The target is a probable Brix domain-containing ribosomal biogenesis protein from an unclassified Methanobrevibacter.

Target sequence: MLISTSRKPSQKTRKFCKNLAHATGSTSVNRGKMNMRELLLKALEVDEFNLAIVNEIKGNPSRISFYSNKGELLLTVLIGASDASEKMNIAPSQLKIVSEVDELNVLKDILDMDLVDKAEDNYILISKSDDLAAKINFVNKFGDKIDFQIKVKKILEVSND

Starting minibinder: PSLKEQARKAILEKLEEAKAENGGLEVLKELSFKLYDVKVKAEEINVLGVAKYLVKDKNGKLYILEVTAYYENYKVEAQYELDEV

In silico complex, binder last:
Amino acid sequence: MLISTSRKPSQKTRKFCKNLAHATGSTSVNRGKMNMRELLLKALEVDEFNLAIVNEIKGNPSRISFYSNKGELLLTVLIGASDASEKMNIAPSQLKIVSEVDELNVLKDILDMDLVDKAEDNYILISKSDDLAAKINFVNKFGDKIDFQIKVKKILEVSND
Amino acid sequence: PSLKEQARKAILEKLEEAKAENGGLEVLKELSFKLYDVKVKAEEINVLGVAKYLVKDKNGKLYILEVTAYYENYKVEAQYELDEV
């Protein structure tokens, strides 16, 4: 997956994108003056097929939109503050997804990862929450949650009508 | 008025502001206009809606104008971004 931003992103948004890229094995690029078509072409140049765009409000990452290689909107999530340390301690390979939130199961296709019923290590955990639509955690190859979490406030469906 | 009604108004007002600030943009097409049902927390930024427009400036240059309504500190506000096509 290629990850980029709206134009003129804050340092907080740039750091969020770098953390997301590291945690998912994806590539983060600066938006610069690229339009959506140029971003999709950039994704092909680096052997990534799907595109994620992170938008911000007042310097805070607030929305992620996921697009296919044809520029079709696949998923949008409204997000809140995420926790992250300066050091992400693992570059996971062949991550799996364990999900309690069916509306986010499409991430298996977006990230090209296996969706499994359970895992002990090396997986993305999508869990239910009382106050959020979901929480997304990352579990390293040692079975430890890394200090990077995405709080999903709302999952937006793509209308076909 | 509801948060959705406030968000709609904030988007439409910000659209007119964006047109004025950029030398009189012409709206060619409304690409999308979405309002969300969200639980709001006053101490956080809460996105309430997003609208996208295809617009043209006085020189004929095309842009995507994206207008976002949000809730912060008991107020509904909006911002816009102008992206070259």

All structures and effects on binding described here are computed predictions, not measurements.

The first mutant, with tyrosine in place of the binder's Gln79, comes out behind in the prediction. Like glutamine, tyrosine hydrogen-bonds to the backbone of target Glu56 and rests against target Ile57. Elsewhere, binder Glu77 gains a salt bridge, but Asp37 and Thr68 lose their contacts, suggesting that the bulkier ring unsettles the fit. Gln79 stays.

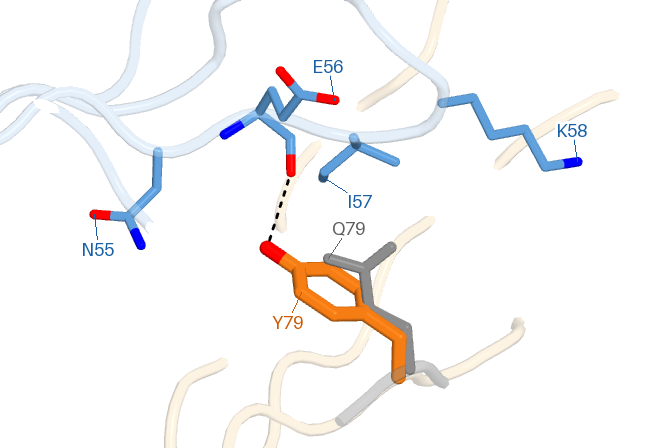
Tyrosine in place of Gln79 near target Asn55, Glu56, Ile57 and Lys58, with the old side chain gray, the new one orange and the target blue. The close-ups each come from a single predicted structure, whose polar contacts are dashed; some don't hold up in repeat predictions, and the text doesn't count them.

Serine in place of Val85 leaves the prediction essentially unchanged. Either residue at the binder's tip only grazes target Asn35, so the side chain probably matters little. The parent sequence keeps valine.

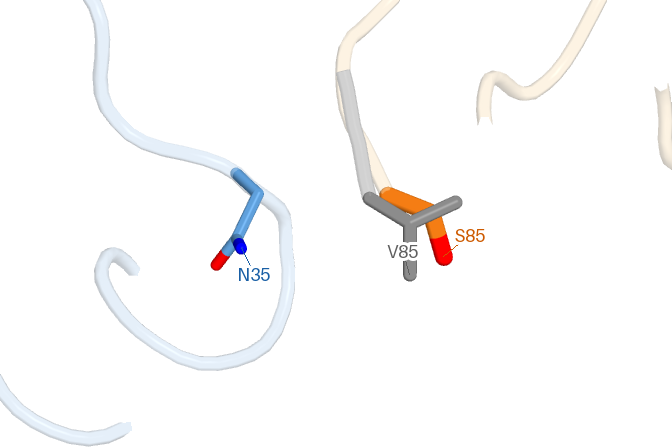
Serine in place of Val85, beside target Asn35.

Methionine in place of Val38 is favored by the calculation. Valine in this binder loop lies against target Lys154, while the longer, flexible methionine also reaches target Leu78. That added hydrophobic contact plausibly explains the gain, and Met38 enters the parent sequence.

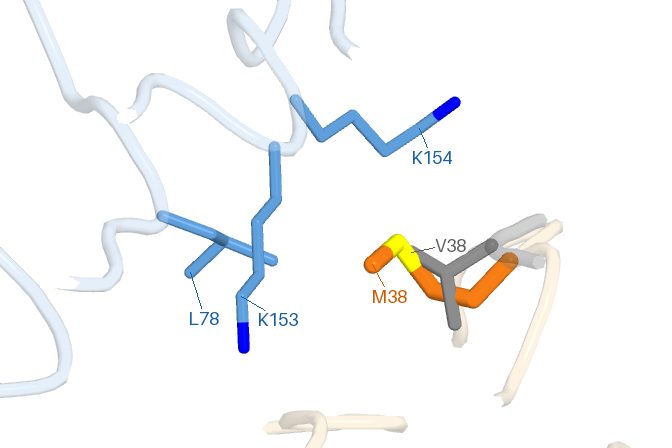
Methionine in place of Val38, with target Leu78, Lys153 and Lys154.

A mutant with isoleucine in place of both Asp37 and Met38 is disfavored and dropped. Position 37 loses its backbone hydrogen bond to target Lys154, and position 38 no longer reaches target Leu78. Either loss could be responsible, since the edits come together.

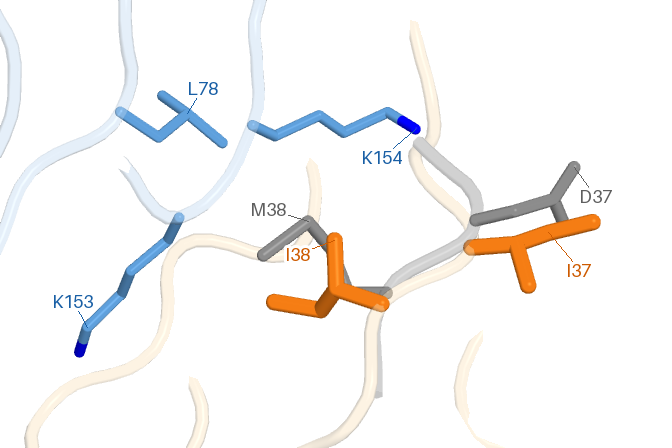
Isoleucine in place of Asp37 and Met38, near target Leu78, Lys153 and Lys154.

Glutamine in place of Lys34, on the binder's first strand, comes out ahead and is kept. Neither residue makes a lasting contact with the target in this comparison, so the contacts do not explain the gain.

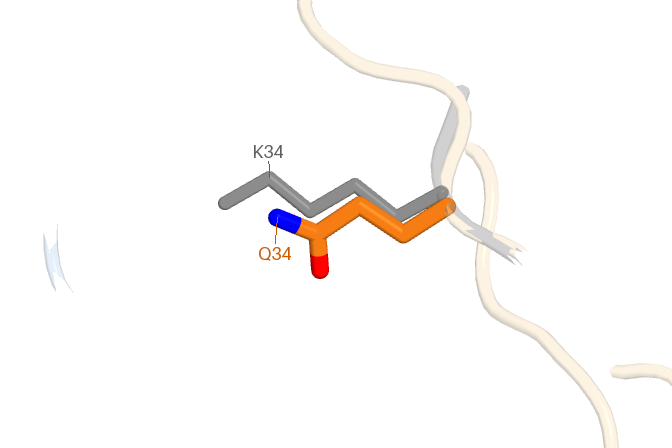
Glutamine in place of Lys34, with no target residue close enough to draw.

Arginine in place of Glu66 is strongly disfavored by the calculation. On the binder's third strand, glutamate forms a salt bridge with target Arg63, whereas arginine brings positive charges together. Binder Asp83 also loses its bridge to target Arg7. With no other acidic partner for Arg63 in this parent sequence, the reversal is probably hard to absorb. Glu66 stays.

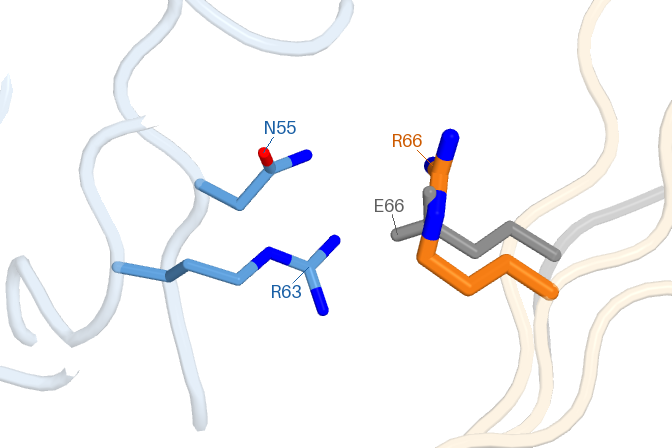
Arginine in place of Glu66, near target Asn55 and Arg63.

Phenylalanine in place of Glu84 comes out about level. Glutamate, on the fourth strand, only brushes target Arg7 and Asn35, while the ring settles against both and against target Lys33. Binder Glu77 and Asp83 lose salt bridges, however, perhaps cancelling the benefit. The edit is not adopted.

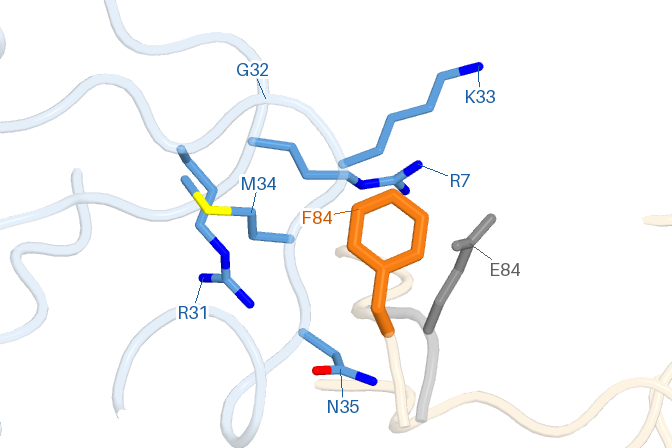
Phenylalanine in place of Glu84, beside target Arg7 and the stretch from Arg31 to Asn35.

Glutamate in place of Val47 is favored and joins the parent sequence. Valine, on the second strand, touches only target Leu78. Glutamate keeps that contact and adds others on the target: it lies along Ile57 and Arg63, hydrogen-bonds to Ser62 and forms a salt bridge with Arg63. A carbon stem ending in a negative charge seems well suited to this partly hydrophobic, partly basic surface.

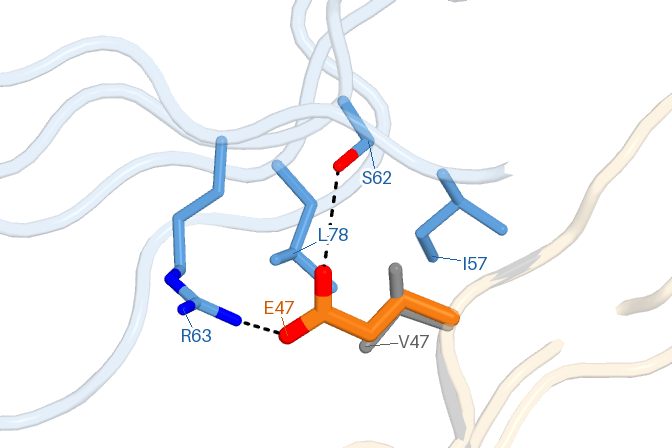
Glutamate in place of Val47, among target Ile57, Ser62, Arg63 and Leu78.

The next mutant pairs arginine in place of Glu66 with phenylalanine in place of Glu84, and it comes out ahead in the prediction. Arg66 gives up the salt bridge to target Arg63 and rests against target Asn55, while Phe84 again meets target Arg7, Lys33 and Asn35. Binder Tyr36, Gln79 and Val85 gain hydrogen bonds.

Neither edit helped alone earlier, but Glu47 now pairs with Arg63, which may make the nearby positive charge tolerable. This comparison cannot divide the credit, and both edits are carried forward.

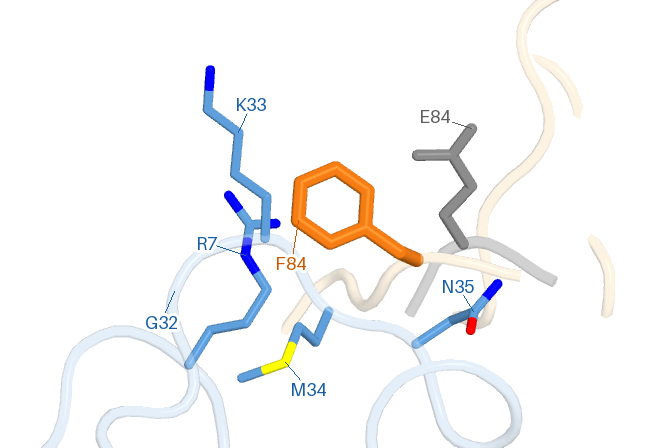
Phenylalanine in place of Glu84, with target Arg7, Gly32, Lys33, Met34 and Asn35.

Leucine in place of Phe84 falls behind in the prediction. It loses target Lys33 and only skims target Arg7 and Asn35, although binder Asp83 regains its bridge to Arg7. In this background, the broad ring appears to cover these long side chains better than leucine can. Phe84 remains.

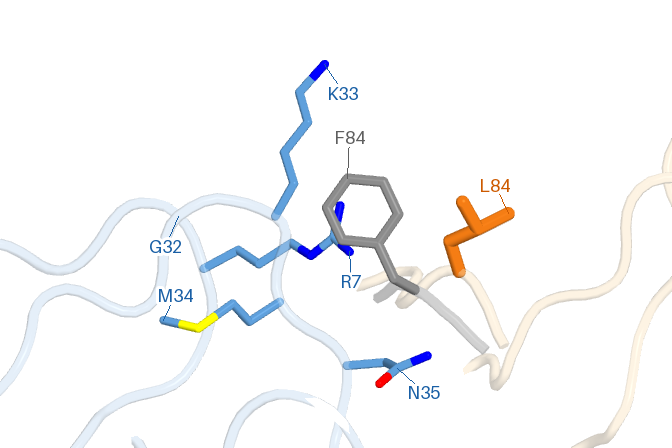
Leucine in place of Phe84, near target Arg7 and Gly32 through Asn35.

Leucine in place of Glu47, together with aspartate in place of Glu72, is heavily disfavored. Leucine retains the contacts with target Ile57 and Leu78 but cannot form the salt bridge to target Arg63, whereas Asp72 preserves the bridge to target Lys58. Leaving Arg63 unpaired beside binder Arg66 is the likelier cause, though neither edit is isolated. Both are discarded.

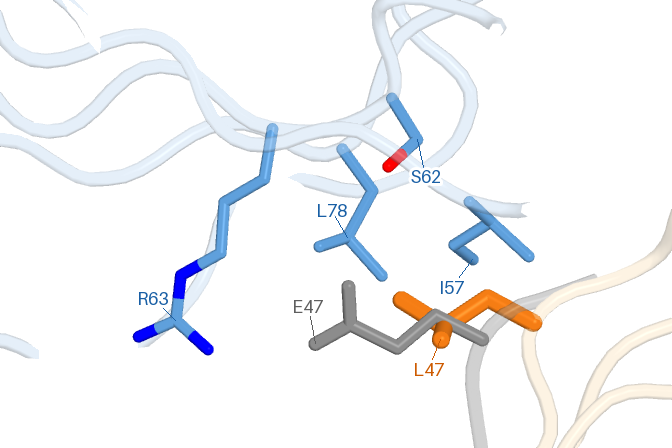
Leucine in place of Glu47, with target Ile57, Ser62, Arg63 and Leu78.

With proline in place of Leu82, the mutant comes out far behind and is set aside. Leu82 makes a backbone hydrogen bond to target Arg7, but with proline the calculation finds no reliable placement for the binder. Proline lacks an amide hydrogen and fits strands poorly, so it may disrupt the fourth strand.

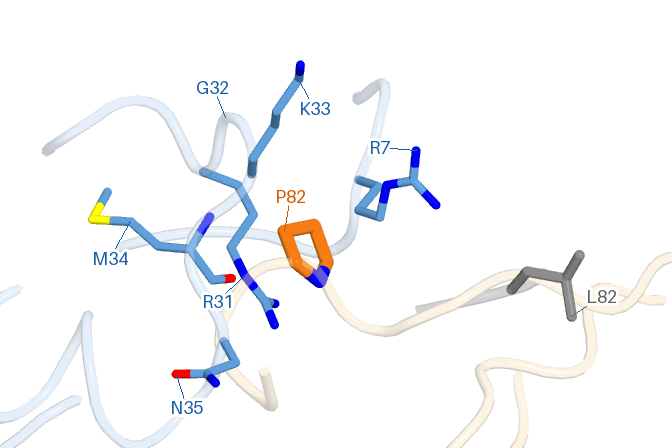
Proline in place of Leu82, overlaid on the earlier design's pose near target Arg7 and Arg31 through Asn35.

Leucine in place of Asn46 is sharply disfavored by the calculation. It sits more closely against target Lys153 than asparagine does, while the neighboring binder Ile45 loses touch with target Lys58. These small shifts do not account for so large a drop. Asn46 is retained.

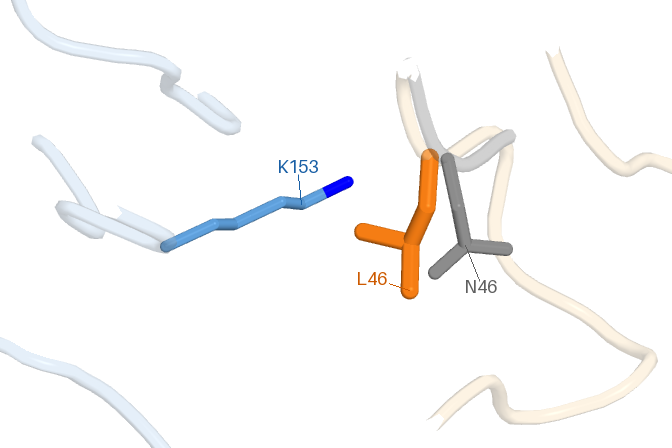
Leucine in place of Asn46, beside target Lys153.

Aspartate in place of Arg66 makes little difference to the prediction. It restores a salt bridge to target Arg63, but the contact with target Asn55 goes, binder Tyr36 loses its hydrogen bond to Arg63, and binder Lys52 now sits near that positive charge. With Glu47 present, position 66 apparently accepts either charge. Arg66 stays.

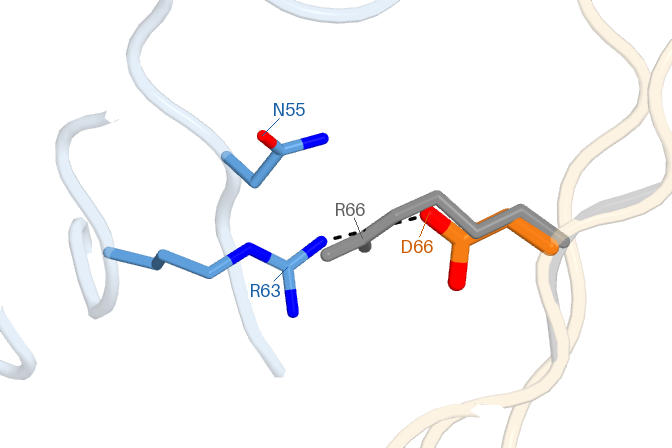
Aspartate in place of Arg66, near target Asn55 and Arg63.

Aspartate in place of Glu44, combined with alanine in place of Val85, is favored, and both edits are kept. The shorter Asp44 loses the salt bridge to target Lys153, while Ala85 preserves a backbone hydrogen bond to target Asn35. Binder Glu81 and Asp83 gain hydrogen bonds to target Ser6 and the Arg7 backbone, respectively. The fourth strand may be better seated, but neither edit can be credited alone.

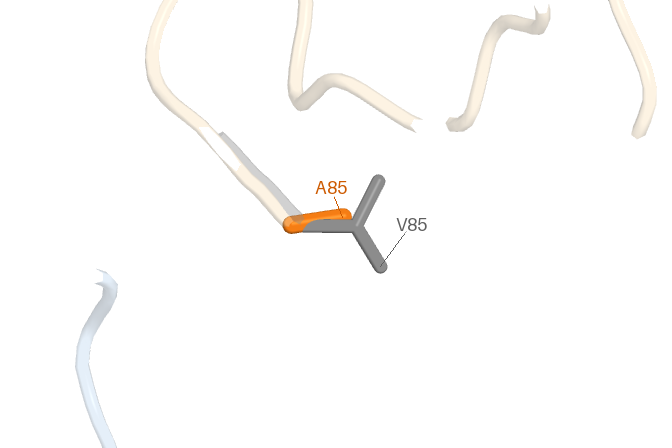
Alanine in place of Val85, with no target residue close enough to draw.

This mutant is the best design overall, with a confidently modelled interface, and it comes out far ahead of the start in the prediction. It carries Gln34, Met38, Asp44, Glu47, Arg66, Phe84 and Ala85.

Final sequence: PSLKEQARKAILEKLEEAKAENGGLEVLKELSFQLYDMKVKAEDINELGVAKYLVKDKNGKLYILRVTAYYENYKVEAQYELDFA

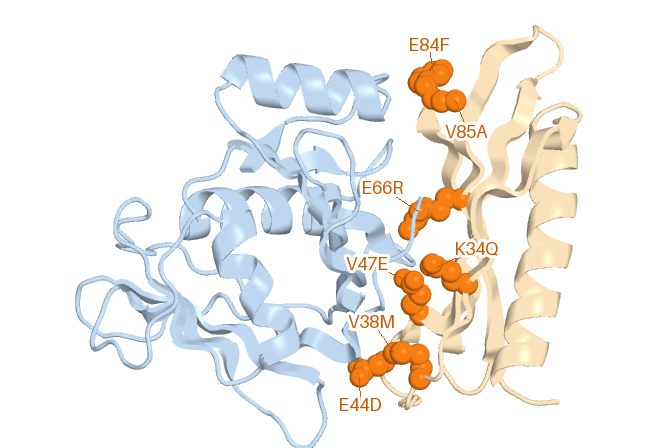
The final complex, with the target pale blue, the binder pale orange and side chains that differ from the start as orange spheres.

For this target, the predictions favor hydrophobic cover bordered by acidic partners for its basic residues. Binder Tyr36 and a long, flexible side chain at 38 cover target Leu78 and Lys154, while binder Ile45, Thr68, Tyr70 and Gln79 gather around target Ile57. Target Arg63 wants an acidic partner, well supplied by glutamate at 47, and binder Glu72 and Asp83 pair with target Lys58 and Arg31. At 84, an aromatic ring against target Arg7 and Lys33 is preferred to leucine. Backbone hydrogen bonds from binder positions 37, 45 and 85 complete the modelled interface.

The calculations argue against proline at 82, leucine at 46, tyrosine at 79, isoleucine at both 37 and 38, and arginine at 66 unless another residue pairs with target Arg63.